How can a small protein grip a surface that mixes oily side chains with charged ones? The target, a RidA family protein from Pseudomonadota, poses this problem across helices, strands and loops. A 65-residue minibinder has to cover nonpolar groups without stranding the polar groups it takes out of water.

Target sequence: MFEGYRAAFETYGFSPAVKSGGFLFISGQVGARPDGSAPDNVADQTEWALKRVAELLRIAGLDLSDLVDVTSYHVDIENTLADFMEVKQRFIKSPFPAWSIIGISGLSLPELKVEIRAVAKLRD

Starting binder sequence: STSDFDVLSGAEAEKIAKALEKNPDDPDALKELKKYFPELDENSEITVTKDEDGYYFIYVIINLD

The predicted pose of the binder on its target:
Amino acid sequence: MFEGYRAAFETYGFSPAVKSGGFLFISGQVGARPDGSAPDNVADQTEWALKRVAELLRIAGLDLSDLVDVTSYHVDIENTLADFMEVKQRFIKSPFPAWSIIGISGLSLPELKVEIRAVAKLRD
Amino acid sequence: STSDFDVLSGAEAEKIAKALEKNPDDPDALKELKKYFPELDENSEITVTKDEDGYYFIYVIINLD
């Protein structure tokens, strides 16, 4: 989704993130490269998704330690969760945010295996 | 207060981003950016970034209050 992210917003009606009520609400980030292609393996997809979350946090003046609630969505979770968890533990450190791990049938493109939606607490 | 993030990427973002890197007040670049984000005003925040692969992104934070 690189050709005019604003055009995708108008087509699908969502923002990359919203600040409200002392929180940053981060729309689901998928494991695609900037050119829109997805790595063949879940570990690399997870790294891209987490880097996108981290970038939106950085733009808001935050970092991963400000996360309070996260949901991750996993295609073929039985075969993908272990690789995801290996990468997650490298990015997400104690104290940990609340987290739900959910298996699903598919994402917006057939090659995508992971999507991460998050909420962070804004700093004073 | 409520603020909305938005982002422009792709070929359009590259042209505008390079102009804003050279001059953050470039009037032609800001005029082009406003075509994509008509709600921009003097209180909006504009951040130009370049990722590790060389792709440009323009993030805008627009105060909805």

All structures and outcomes here come from comparing computed models, and none is measured. Every mutation is made in the binder and judged against the current lead, initially the starting design.

## Mutant F57S

Problem: What happens when F57, in the third strand, shrinks to a polar serine?

Solution: F57S is predicted to be neutral and is not kept. The starting design has no reliable placement on the target, and S57 finds no lasting partner there.

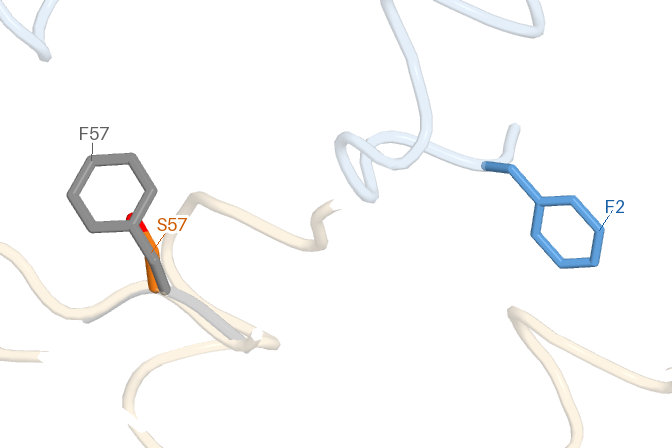
F57S near target F2, with the old side chain in gray, the new one in orange and the target in blue. Each close-up shows one of several predicted models, with close polar atoms joined by dashes; a bond that most other predictions lack is treated as absent in the text.

## Mutant Y36F

Problem: Does removing the hydroxyl from Y36, in the second helix, matter?

Solution: Y36F makes no real difference in the prediction. The binder's placement is uncertain with either ring, and the starting design remains the lead.

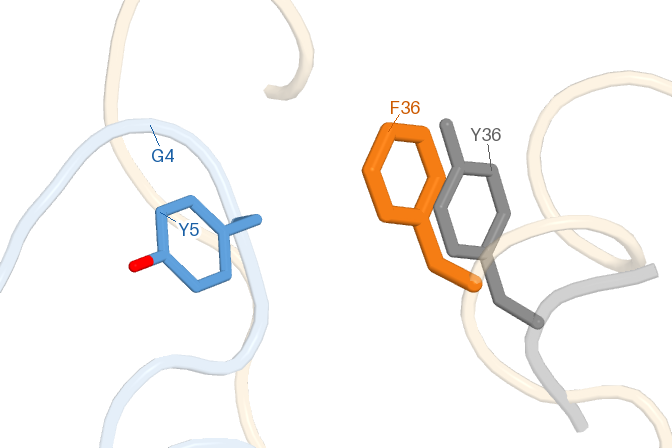
Y36F, shown with target G4 and Y5.

## Mutant S9M

Problem: How does a flexible, nonpolar methionine compare with loop residue S9?

Solution: S9M comes out level and is set aside. M9 rests against target F2, but this contact brings no clear advantage.

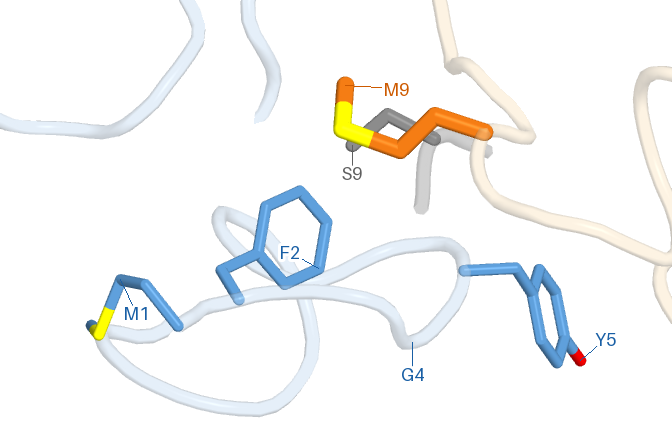
S9M with target M1, F2, G4 and Y5.

## Mutant D6Y

Problem: What if acidic D6, in the first strand, becomes an aromatic tyrosine?

Solution: The calculation is indifferent to D6Y, so D6 stays. Neither version settles convincingly on the target, leaving no contacts to compare.

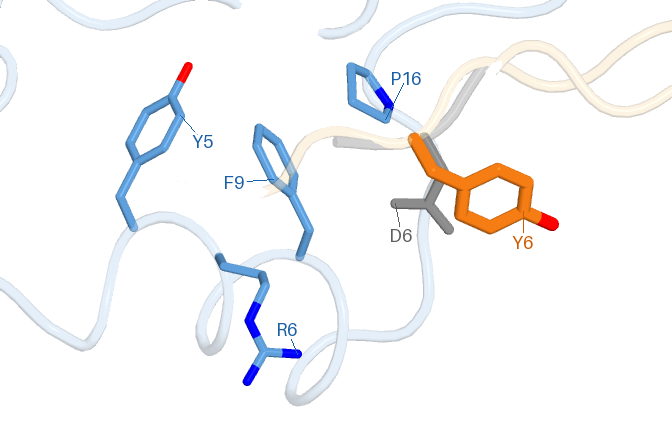
D6Y with target Y5, R6, F9 and P16.

## Mutant S9E

Problem: What does a negatively charged glutamate do in place of loop residue S9?

Solution: S9E is strongly favored by the calculation and becomes the current lead. The binder now has a defined placement, in which E9 forms a salt bridge with target R52, packs against target Y5 and P34, and shares a backbone hydrogen bond with that tyrosine. Methionine gives no such gain, which suggests that the charge helps anchor the loop.

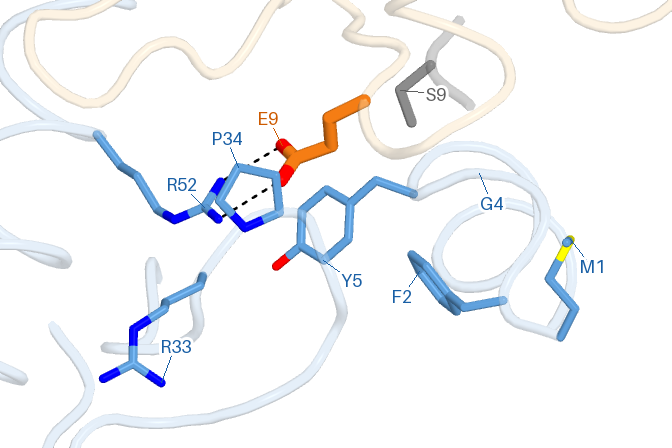
S9E with target residues including Y5, R33, P34 and R52.

## Mutant E52Y

Problem: What follows when loop residue E52 becomes tyrosine?

Solution: E52Y comes out behind in the prediction and is dropped. Binder E52 forms a salt bridge with target K51, whereas tyrosine only grazes target E47 and K51. So light a touch probably cannot replace the charge pair.

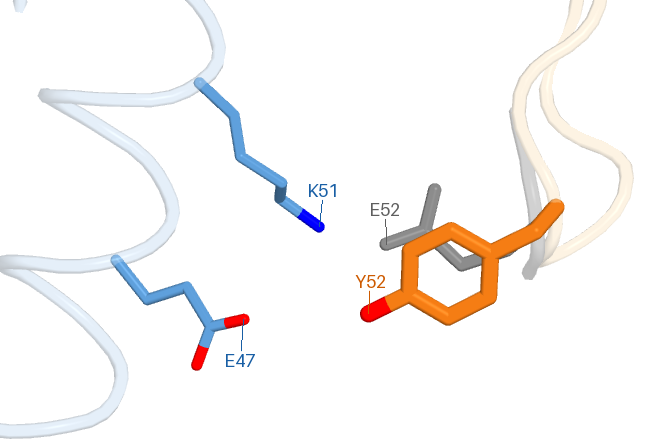
E52Y beside target E47 and K51.

## Mutant E9Y

Problem: How does the loop respond to tyrosine in place of E9?

Solution: E9Y is predicted to be strongly deleterious, so E9 stays. Y9 keeps the backbone hydrogen bond and packing with target Y5 and reaches target A7, but gives up target P34 and the salt bridge to R52. Elsewhere, binder F5, L8 and Y36 gain contacts, while D6 leaves target P16 and Y55 leaves target W48. The new packing apparently fails to offset these losses.

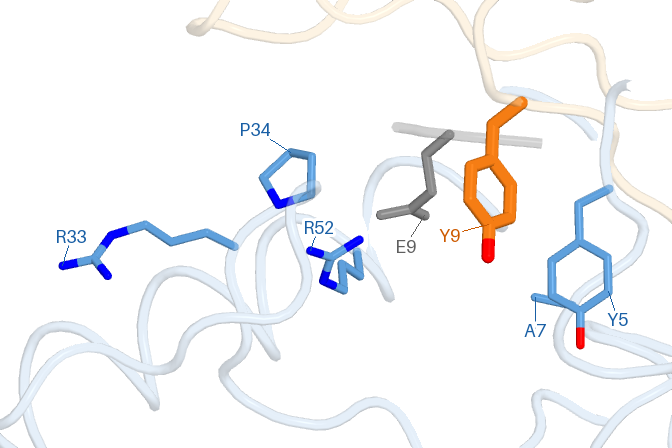
E9Y with target Y5, A7, R33, P34 and R52.

## Mutant F37Q

Problem: What is the effect of turning loop residue F37 into a polar glutamine?

Solution: F37Q falls far behind in the prediction and is discarded. F37 lies against target R6, whereas Q37 meets target F14 with the binder docked differently. The ring may help maintain the lead's arrangement.

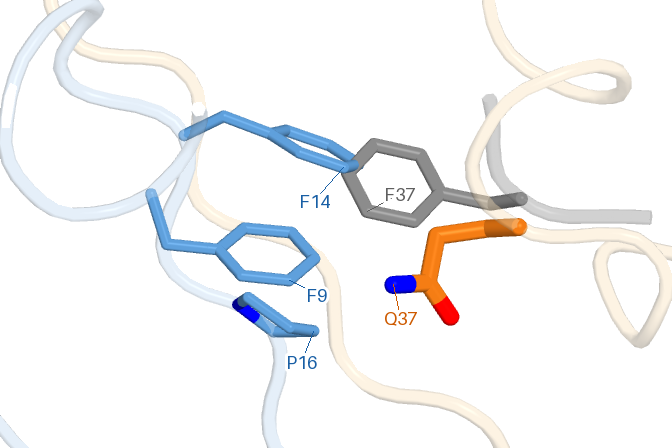
F37Q near target F9, F14 and P16, with the old binder laid onto the new pose.

## Mutant T2L

Problem: What does leucine do in place of T2, in the loop that begins the chain?

Solution: The calculation strongly disfavors T2L, and T2 is retained. Threonine touches target S20 and hydrogen bonds to it. Leucine, which has no hydroxyl, makes no persistent contact, and the binder sits differently. This small polar contact may help position the chain end in this lead.

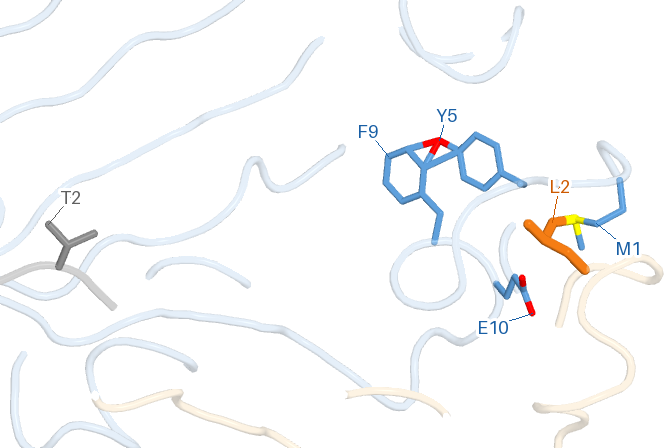
T2L with target M1, Y5, F9 and E10, the old binder superimposed on the new pose.

## Mutant E9W

Problem: What if loop residue E9 becomes tryptophan, the largest side chain?

Solution: E9W is predicted to be highly deleterious and is not kept. The charge that pairs with target R52 is gone, and the binder can no longer be placed reliably. Bulk may add to the trouble, though there are no dependable contacts to show it.

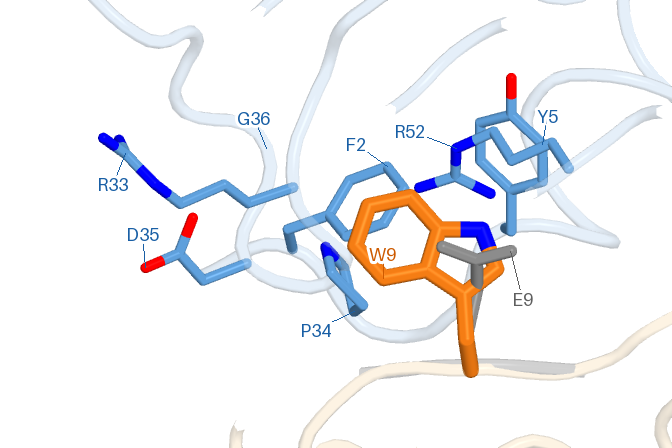
E9W laid onto the earlier design's pose, with target residues including Y5, P34 and R52.

## Mutant Y55T

Problem: How does a smaller threonine compare with Y55 in the third strand?

Solution: Y55T comes out far behind in the prediction, so Y55 stays. Tyrosine packs against target R33, P34 and W48, while threonine holds no stable contact, probably for lack of reach. Binder F5 and V7 gain contacts, but D6 loses target P16, and E9 loses target P34 and its salt bridge to R52. The ring thus seems to support neighboring interactions too.

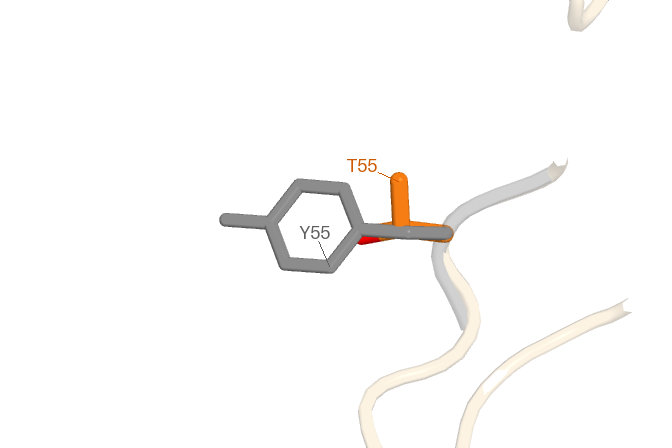
Y55T with the old binder laid onto the new pose and no target residue near enough to draw.

## Mutant T47W

Problem: What happens when T47, in the second strand, grows into tryptophan?

Solution: T47W is heavily disfavored by the calculation and is dropped. T47 sits against target helix residue I59, whereas the mutant has no trustworthy placement. A large, rigid ring may not fit between strand and helix.

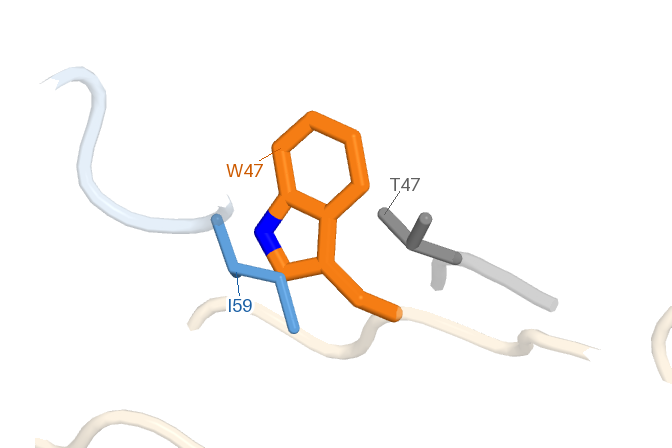
T47W beside target I59.

## Mutant F5I

Problem: What comes of exchanging F5, in the first strand, for a branched isoleucine?

Solution: F5I is predicted to be beneficial and joins S9E in the current lead. F5 packs against target A17, K19, L24, I59 and A60. I5 keeps the packing on target I59 and A60 and the backbone hydrogen bond to target A17. Binder V7 gains target P16, while T2 loses its hydrogen bond to target S20 and Y59 leaves target E55. The contacts alone do not explain the gain, but isoleucine's preference for strands may contribute.

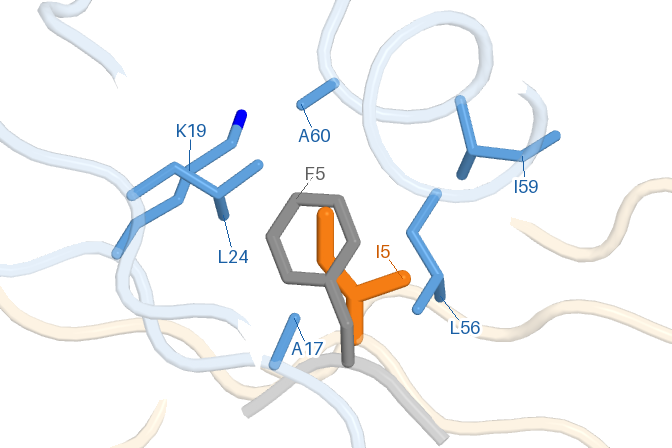
F5I with target A17, K19, L24, L56, I59 and A60.

## Mutant E9D

Problem: Does it matter if loop residue E9 shortens to aspartate, with the same charge?

Solution: E9D is disfavored by the calculation, and E9 remains. D9 preserves the salt bridge to target R52 and the packing on target Y5 and P34, and hydrogen bonds to that tyrosine's backbone. However, binder F57 loses target W48. The shorter acid may reach its partner at the expense of nearby packing.

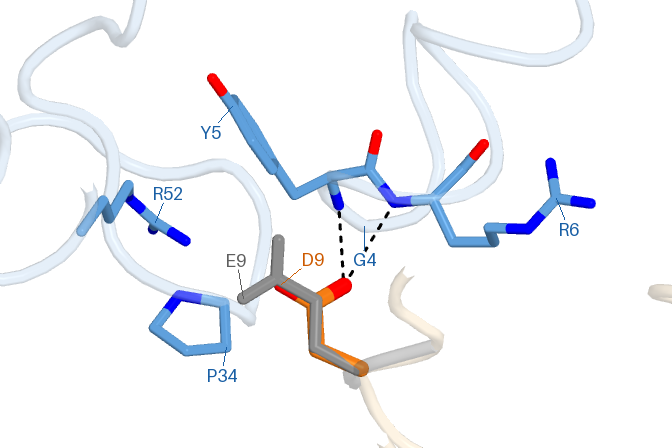
E9D with target G4, Y5, R6, P34 and R52.

## Mutant S3E

Problem: What does glutamate do in place of S3, in the first strand?

Solution: S3E is predicted to be neutral and is not carried forward. Both residues pack against target K19 and pair with its backbone, and the glutamate adds a salt bridge to it. That attraction may only repay the cost of shedding water and ordering flexible side chains.

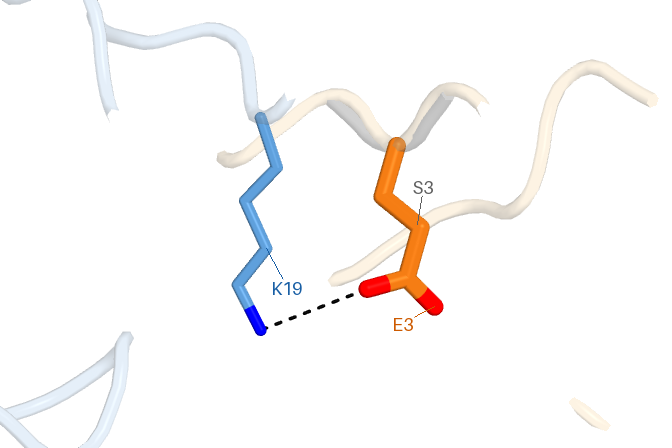
S3E beside target K19.

## Mutant D4V

Problem: What if acidic D4, also in the first strand, becomes a nonpolar valine?

Solution: D4V comes out ahead in the prediction and is added to the current lead. A hydrogen bond to target S15 gives way to packing on the same residue, while binder S3 and V7 stop packing on target K19 and P16, respectively. Valine suits strands much better than aspartate and is easier to bury, which may outweigh those losses.

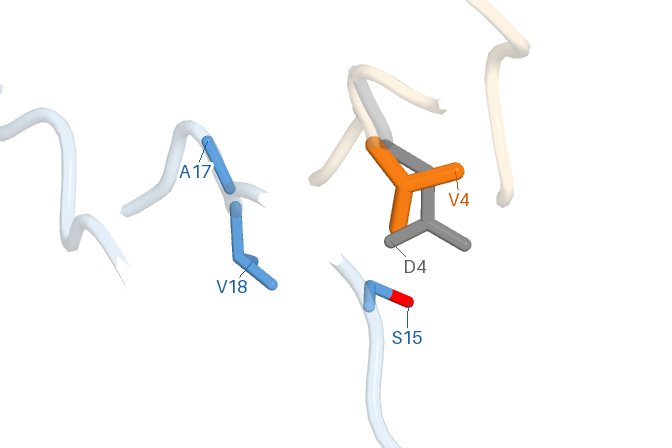
D4V with target S15, A17 and V18.

## Mutant E9M

Problem: How does methionine, similar in length but uncharged, compare with loop residue E9?

Solution: E9M is predicted to be deleterious and is set aside. M9 still packs on target Y5 and P34 and makes a backbone hydrogen bond with that tyrosine, but it cannot form the salt bridge to target R52. Binder I5 and L8 gain contacts, while F57 loses target W48. Length without charge appears insufficient.

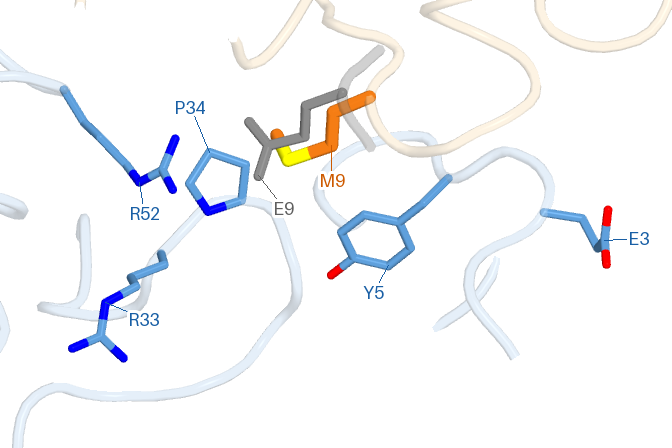
E9M with target E3, Y5, R33, P34 and R52.

## Mutant Y59L

Problem: What is the effect of replacing Y59, in the third strand, with leucine?

Solution: The prediction puts Y59L far behind, so Y59 stays. Tyrosine covers target L56 and I59, whereas leucine touches target E55 and I59. Binder I5 gains target A17 and V7 gains target P16, but these apparently cannot make up for trading a nonpolar partner for a charged one.

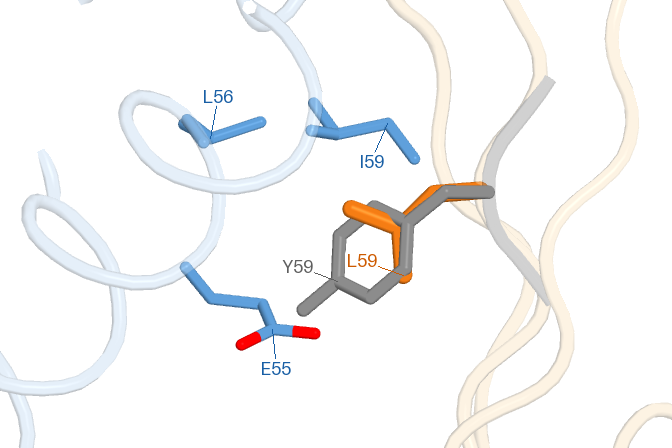
Y59L with target E55, L56 and I59.

## What the target wants

The best design in the series carries D4V, F5I and S9E. It comes out far ahead of the start in the prediction, with a confidently modelled interface.

Final binder sequence: STSVIDVLEGAEAEKIAKALEKNPDDPDALKELKKYFPELDENSEITVTKDEDGYYFIYVIINLD

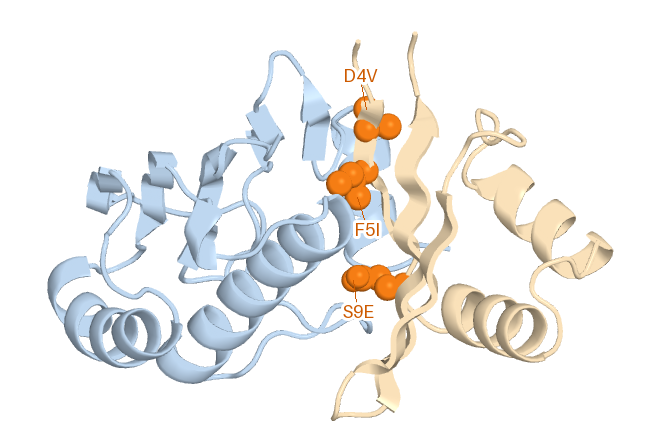
The final complex, with the target in pale blue, the binder in pale orange and the side chains that differ from the start as orange spheres.

The predictions favor a binder whose first strand pairs with a target strand, through backbone hydrogen bonds from positions 3 and 5 to target K19 and A17. Compact, branched, nonpolar residues are preferred at positions 4 and 5. At position 9, glutamate outranks every alternative tried, probably because it has both the charge and the reach for target R52. Binder E52 is also preferred to tyrosine, although its salt bridge is not among the final contacts, while an added charge pair with target K19 is neutral.

Around these anchors, the predictions favor keeping aromatic Y55 against target R33, P34 and W48, and Y59 against target L56 and I59. Threonine is preferred to the larger residues tried at position 2, by target S20, and position 47, by target I59. They argue against shrinking either tyrosine, replacing binder F37 with glutamine, removing the charge at position 9, or placing bulky rings at positions 9 and 47.